Engineer: The target is a bacterial carboxypeptidase regulatory-like domain-containing protein: MSTLLQQAPFFLLLLLFWQSPALGLTLSGVVIDDEETVAGVEIMLTDASNNVVLDSLYTNRKGAFRFSVKPGIFNIGAFKDEYAVNWSRGVAVKDTDISIRIEFTPKAFAEDPLSVSDDCE

The starting antibody Fv, numbered sequentially along each chain: VH: QVQLQQSGPRLVRPSQTLSLTCAISGDSITARSYTWNWIRQSPSRGLEWLGYTLYTDEWNNDYAVSVKSRITVNPDTSRNQFTLQLNSVTPEDTALYYCARYRGARGFGYWGQGTLVTVSS VL: QSALTQPASVSGSPGQSITISCTGTSSDIGKYNFVSWYQQHPDKAPKVLLYYVNNRASGVSSRFSGSKSGNTASLTISGLQAEDQADYHCSSRADSTPVVFGGGTKLTVL

Predicted structure:
């Protein structure tokens, strides 16, 4: 009786050991412009070299995105008209889920308008 | 297998509204990874992107500046289709019209068959 | 809105390599790697060949390759074949629009 009950915890540990986390890691995030979430942002996932497109999607109403990945190093590009391009480079996903926050800046605020008008010394 | 099937009139009088429909099979118009686009082609201007609709828990549209005052792209989830409405047409709107599915950095992977629309009296 | 400049036509003989250029600005090709190439045969819709500069679409031959330097993107077709005779279009993301196209290039296989 007690021998069979003691083996159940060992069997559960073996099942946990066989459930590889490499198949189900989540790389997620949210896009924010000054406390406001930004929907419809094209989010692009590339490999470490930034030459291979692994996946892409658009942020939802809450500005959120999610990728299912294997362990690795990724780049995340965020693109929407009227916003400055944002790259989160070298995002390492090792053995836990990763969540990032992307700060979007409108193009009008990303370029210094006062420096553009300084053509006289 | 994804297919885009176009329908609509091929002759439109000046000042009227051009209306075309793109029916989607093998995919859902509410899929979050895609924009649903209209593109036209003429000998004088080549390929010209007109606009899209995008589902992100709500519908988001974007339109080319050249037609923004005259264009509407309407999704219809119940029929799994989207329409182009271009108001106040002139002979310069004569073109071969395509609908196309765009997936982020991957470009336009699926196109409708094309509809040649002639605008003349 | 910026237009992308392609040569109106190029030609080559079977087995040769040819290159089609696509020149934009620092607000499109110079800024974004969202460069795509489309092949269009007469009376057919365009078909995507390459995206994100040099990623090949499914089923596209490795004879097609892409590159980008500065404001200019290039499509190279090696081992030219008769069926490659078509129109070729480039596209890019731009600051003012999600997509801008080049004027197209007619490739003639001699």
């Amino acid at each position: 009786m007690s021998t069979l009950l003691q083996q159940a915890p060992f069997f559960l540990l073996l099942l946990l050991f066989w459930q590889s986390p490499a198949l189900g890691l989540t790389l997620s995030g949210v896009v924010i412009d000054d406390e406001e979430t930004v929907a419809g942002v094209e989010i692009m996932l590339t490999d470490a070299s930034n030459n291979v497109v692994l996946d892409s999607l658009y942020t939802n109403r809450k500005g959120a995105f999610r990728f299912s990945v294997k362990p690795g190093i990724f780049n995340i590009g965020a693109f929407k008209d009227e916003y400055a391009v944002n790259w989160s480079r070298g995002v390492a996903v090792k053995d836990t889920d990763i969540s990032i926050r992307i700060e979007f800046t409108p193009k009008a605020f990303a370029e210094d308008p006062l420096s553009v008008s300084d053509d006289c010394e | 297998q994804v297919q885009l099937q176009q329908s609509g009139p091929r002759l439109v009088r000046p000042s009227q509204t051009l209306s075309l429909t793109c029916a989607i099979s093998g995919d859902s118009i509410t899929a979050r990874s895609y924009t649903w686009n209209w593109i036209r082609q003429s000998p004088s201007r080549g390929l010209e992107w007109l606009g899209y609709t995008l589902y992100t828990d709500e519908w988001n549209n974007d339109y080319a500046v050249s037609v923004k005052s005259r264009i509407t792209v309407n999704p219809d989830t119940s029929r799994n289709q989207f329409t182009l409405q271009l108001n106040s047409v002139t002979p310069e709107d004569t073109a071969l019209y395509y609908c196309a599915r765009y997936r982020g950095a991957r470009g336009f992977g699926y196109w409708g068959q094309g509809t040649l629309v002639t605008v003349s009296s | 809105q910026s237009a992308l400049t392609q040569p109106a036509s190029v030609s080559g003989s079977p087995g040769q390599s040819i290159t089609i250029s696509c020149t934009g600005t620092s607000s499109d090709i110079g800024k974004y790697n969202f460069v795509s190439w489309y092949q269009q045969h007469p009376d057919k819709a365009p078909k995507v060949l390459l995206y994100y500069v040099n990623n090949r679409a499914s089923g596209v031959s490795s004879r097609f390759s892409g590159s980008k330097s500065g404001n200019t993107a290039s499509l190279t077709i090696s081992g030219l074949q008769a069926e490659d005779q078509a129109d070729y279009h480039c596209s890019s993301r731009a600051d003012s629009t999600p997509v801008v196209f080049g004027g197209g290039t007619k490739l003639t296989v001699l």

Analyst: None of these binders has been made or assayed; structures and outcomes alike are predictions.

Engineer: The first step swaps light-chain N to I at position 55. The asparagine hydrogen-bonds to the backbone of target N51 and V53. What happens?

Analyst: It ranks far worse, with no reliable pose. Isoleucine's side chain cannot make those bonds, which probably explains the loss.

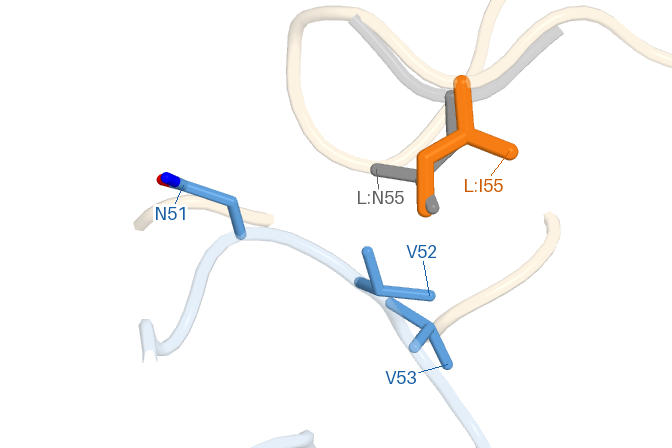
Light-chain N (gray) to I (orange) at position 55, overlaid on the earlier pose, with target N51, V52 and V53 (blue). In every panel, a dashed line is a polar contact in that particular model; only those that persist from model to model count as bonds in the text.

Engineer: And heavy-chain N to D at position 60, where asparagine has no lasting contact?

Analyst: A predicted gain, and the new reference. Aspartate grazes target A39 and G40, while heavy-chain R32 gains a backbone hydrogen bond with target Y58. These contacts offer no clear explanation.

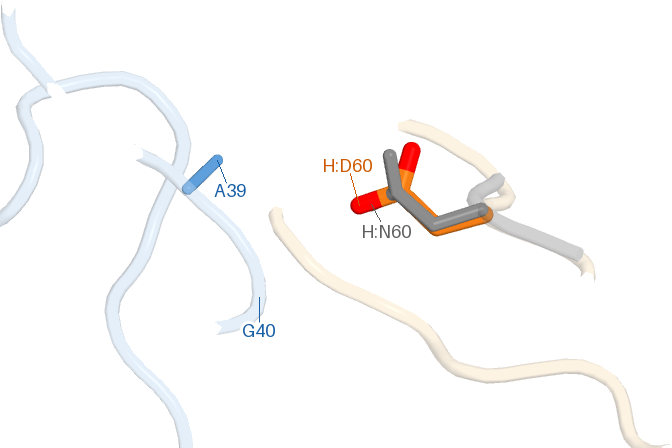
Heavy-chain N to D at position 60, with target A39 and G40.

Engineer: Heavy-chain L to F at position 54? The leucine rests against target Y58.

Analyst: That is predicted to diminish binding sharply. No dependable pose emerges; the ring may be too bulky here.

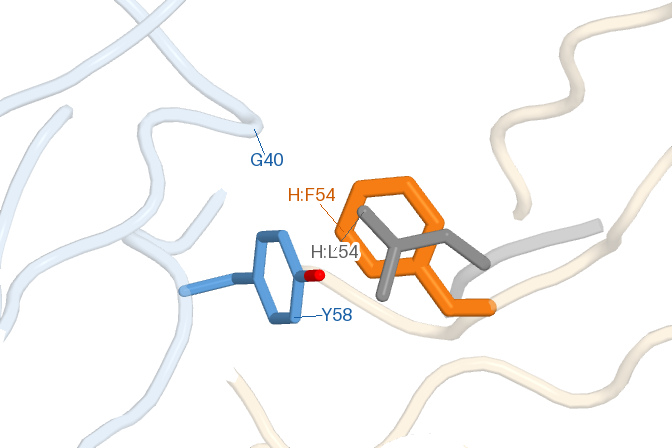
Heavy-chain L to F at position 54, with target G40 and Y58.

Engineer: What about heavy-chain G to K at position 104, where glycine skims target E42, S56 and Y58?

Analyst: A much poorer predicted binder, with uncertain placement. Lysine probably lacks room, or the loop needs glycine's flexibility.

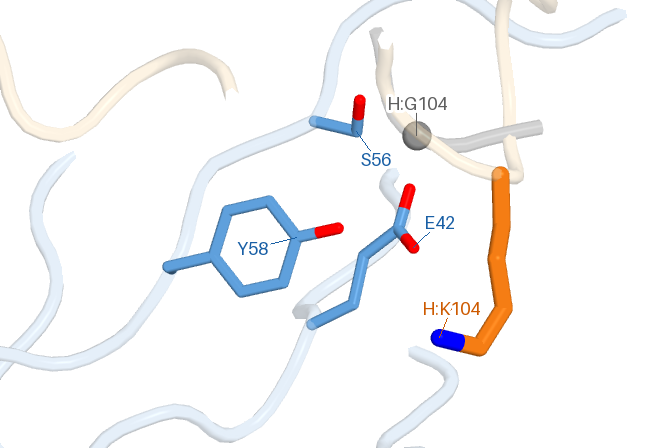
Heavy-chain G to K at position 104, with target E42, S56 and Y58.

Engineer: Light-chain Y to F at position 52? The tyrosine lies against target M44 and V53 and hydrogen-bonds to N50.

Analyst: It ranks worse. Phenylalanine contacts target M44, T46 and V53 but loses the N50 bond, suggesting the hydroxyl matters.

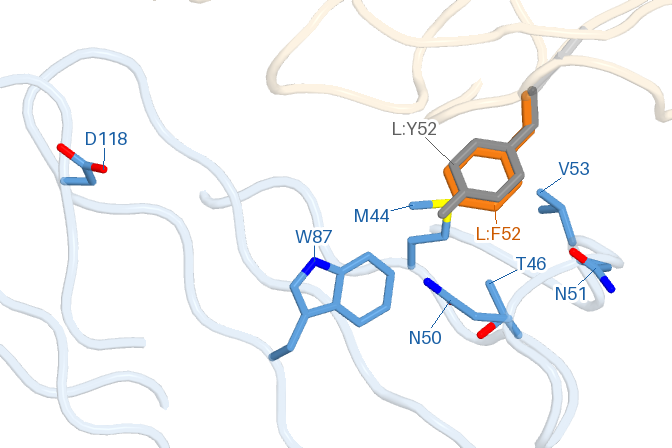
Light-chain Y to F at position 52, with target M44, T46, N50 and V53.

Engineer: Two heavy-chain swaps together: L to G at position 54 and D to I at position 60. The leucine meets target Y58; the aspartate brushes A39 and G40.

Analyst: A large predicted loss, without a trustworthy pose. Lost leucine packing could contribute, but the two effects cannot be separated.

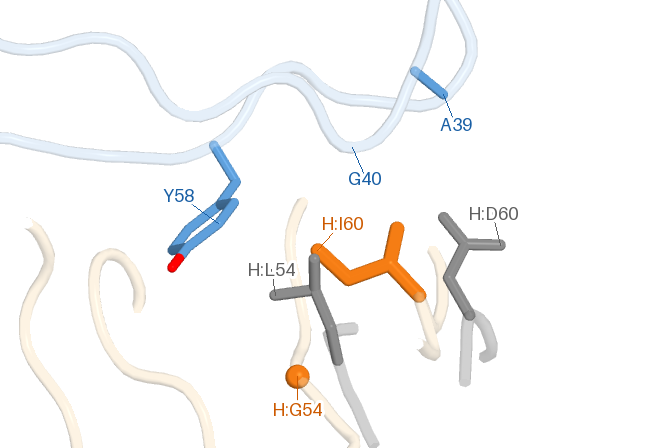
Heavy-chain L to G at position 54 and D to I at position 60, with target A39, G40 and Y58.

Engineer: Heavy-chain R to F at position 106? The arginine hydrogen-bonds to target L54's backbone.

Analyst: This is predicted to boost binding and becomes the reference. Phenylalanine lies across target V53, D55 and S56, a surface that seems to favor broad packing over one hydrogen bond. Heavy-chain A105 also gains contact with target V53, and light-chain F34 and Y52 with target D118.

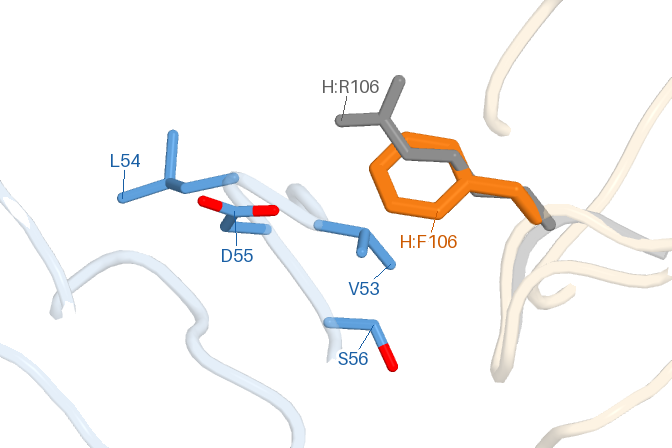
Heavy-chain R to F at position 106, with target V53 through S56.

Engineer: Heavy-chain D to G at position 57? The aspartate leans on target R61 and bonds to its backbone.

Analyst: It ranks about the same, so aspartate stays. Glycine hardly reaches R61, suggesting those contacts add little.

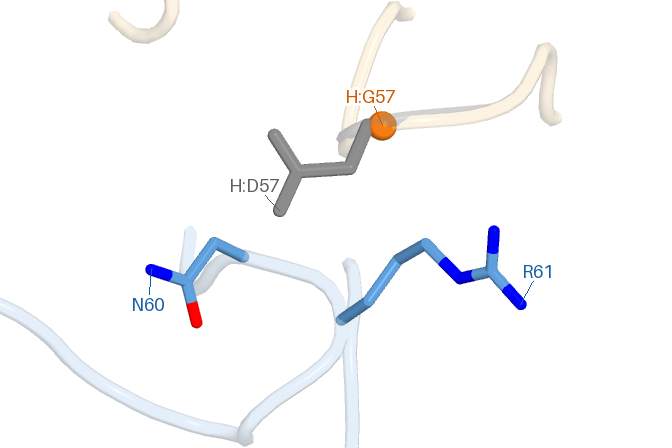
Heavy-chain D to G at position 57, with target N60 and R61.

Engineer: And heavy-chain R to S at position 32, whose backbone bonds to that of target Y58?

Analyst: Predicted binding holds level, and the reference stands. Serine keeps the bond, which involves neither side chain.

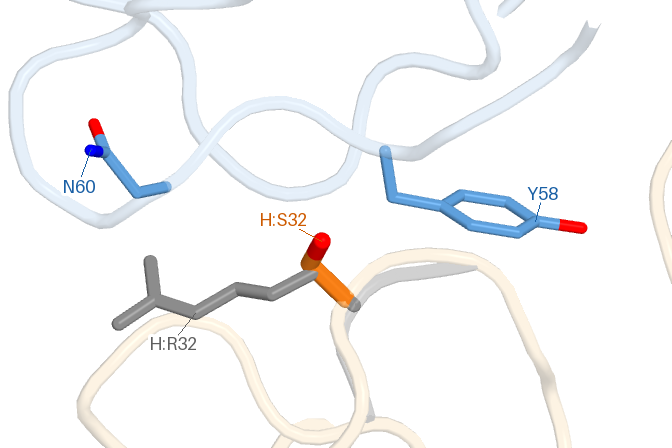
Heavy-chain R to S at position 32, with target Y58 and N60.

Engineer: This step pairs heavy-chain E to D at position 58 with Y to R at position 102. The glutamate salt-bridges target R61; the tyrosine grazes E42 and Y58.

Analyst: A better predicted binder, so both swaps enter the reference. Heavy-chain D58 only brushes target R61, but heavy-chain R102 salt-bridges target E42. Heavy-chain D60 also bridges to target K80, heavy-chain L54 meets target G40, and heavy-chain D57's backbone bonds to target R61, while light-chain packing against target D118 disappears. The new charge pairs may outweigh the losses, though neither swap is isolated.

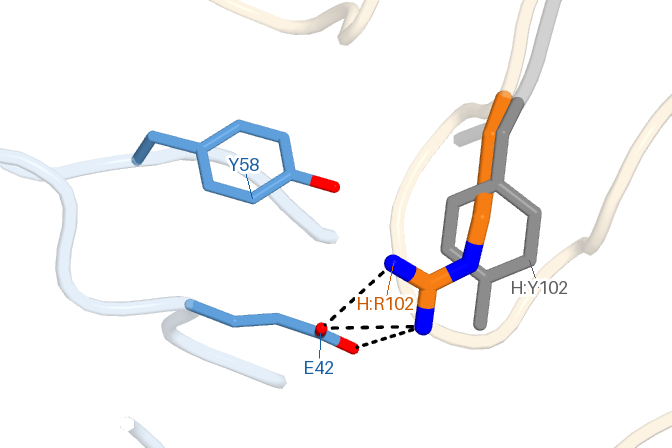
Heavy-chain Y to R at position 102, with target E42 and Y58.

Engineer: Heavy-chain D to E at position 57? The aspartate touches target R61 and bonds to it through its own backbone.

Analyst: Little predicted change, so it is not kept. Glutamate shifts onto target N60, and heavy-chain R103 bonds to target S56's backbone. Position 57 appears tolerant.

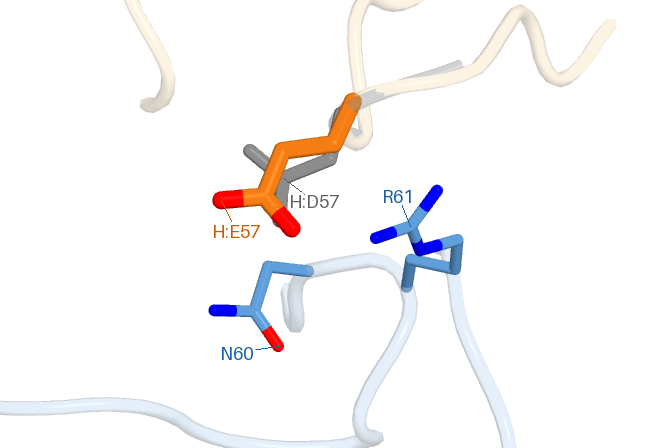
Heavy-chain D to E at position 57, with target N60 and R61.

Engineer: Light-chain Y to H at position 52? Tyrosine now covers target M44, T46 and V53 and bonds to N50.

Analyst: They rank about equally, and tyrosine stays. Histidine contacts M44 and V53 and hydrogen-bonds to N50, including its backbone. A ring with a polar group apparently suffices.

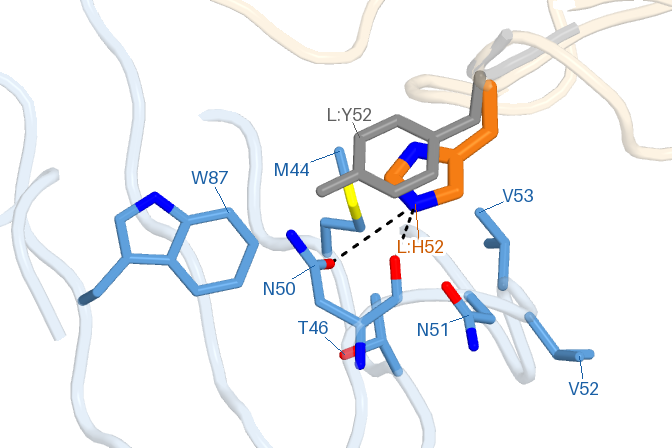
Light-chain Y to H at position 52, with target M44, T46, N50 and V53.

Engineer: What of light-chain K to R at position 31, where lysine skims target S117 and D118?

Analyst: No real predicted gain or loss, leaving the reference unchanged. Arginine rests on target L114 and bonds to the L114 and D118 backbones; light-chain Y32 and N33 reach target D118 and D119, respectively. Why these additions bring no benefit is unclear.

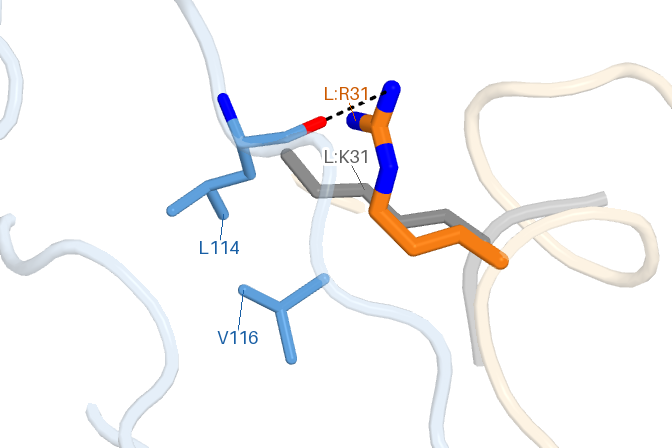
Light-chain K to R at position 31, with target L114 and V116.

Engineer: Light-chain Y to E at position 52, where tyrosine meets target M44, T46, N50 and V53?

Analyst: It ranks far worse. Glutamate retains only V53. Heavy-chain G104 loses its bond to target Y58, light-chain N55 its bond to target N51, and light-chain Y51 its packing against target V53. A charge replacing the ring probably unsettles this largely nonpolar patch.

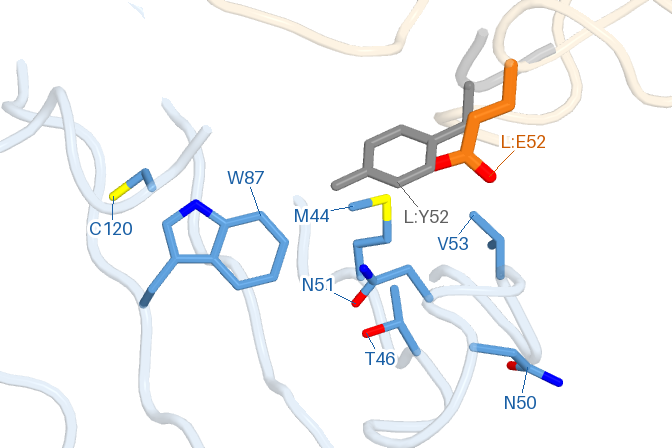
Light-chain Y to E at position 52, with target M44, T46, N50 and V53.

Engineer: Heavy-chain D to N at position 60 with F to R at position 106? The aspartate salt-bridges target K80; the phenylalanine covers V53, D55 and S56.

Analyst: Together they are predicted to diminish binding greatly. Asparagine makes no lasting contact, and arginine returns to target L54's backbone. Heavy-chain L54 loses target G40, and heavy-chain G104 its bond to target Y58. The missing bridge and ring may both contribute.

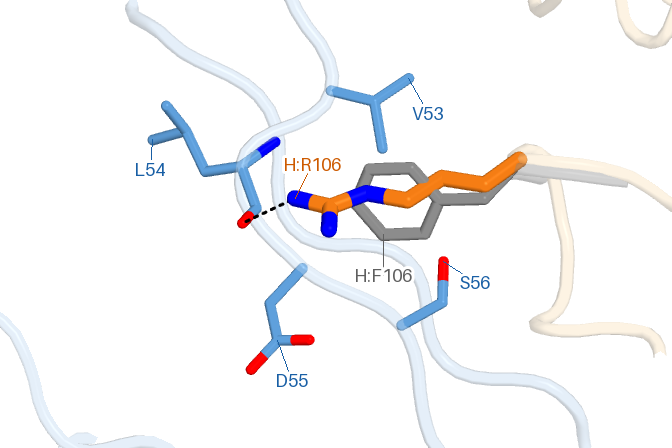
Heavy-chain F to R at position 106, with target V53 through S56.

Engineer: Which design ranks best overall?

Analyst: The reference carrying heavy-chain D58, D60, R102 and F106. It ranks far better than the start, with a confidently predicted interface: VH: QVQLQQSGPRLVRPSQTLSLTCAISGDSITARSYTWNWIRQSPSRGLEWLGYTLYTDDWDNDYAVSVKSRITVNPDTSRNQFTLQLNSVTPEDTALYYCARRRGAFGFGYWGQGTLVTVSS VL: QSALTQPASVSGSPGQSITISCTGTSSDIGKYNFVSWYQQHPDKAPKVLLYYVNNRASGVSSRFSGSKSGNTASLTISGLQAEDQADYHCSSRADSTPVVFGGGTKLTVL

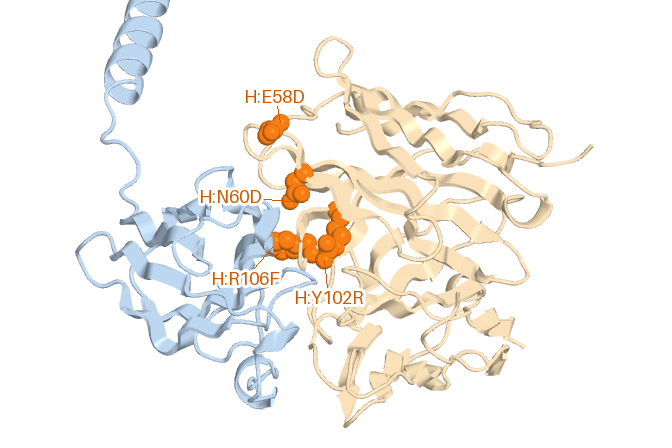
The final complex, with the target pale blue, the binder pale orange and changed side chains as orange spheres.

Engineer: What does this target want from a binder?

Analyst: On the heavy chain, the predictions favor leucine at 54 against target Y58, glycine at 104, and an aromatic ring at 106 over target V53, D55 and S56. Complementary charges appear useful: acidic at 60 for target K80, basic at 102 for target E42.

On the light chain, they favor a hydrogen-bonding ring at 52 and asparagine at 55 for the target's backbone. Light-chain Y32 and F34 supply packing, and light-chain R93 and D95 and heavy-chain R103 supply salt bridges, though no swap probes them.

The predictions argue against extra bulk at heavy-chain 54 or 104, an acid at light-chain 52, and a purely nonpolar side chain at light-chain 52 or 55.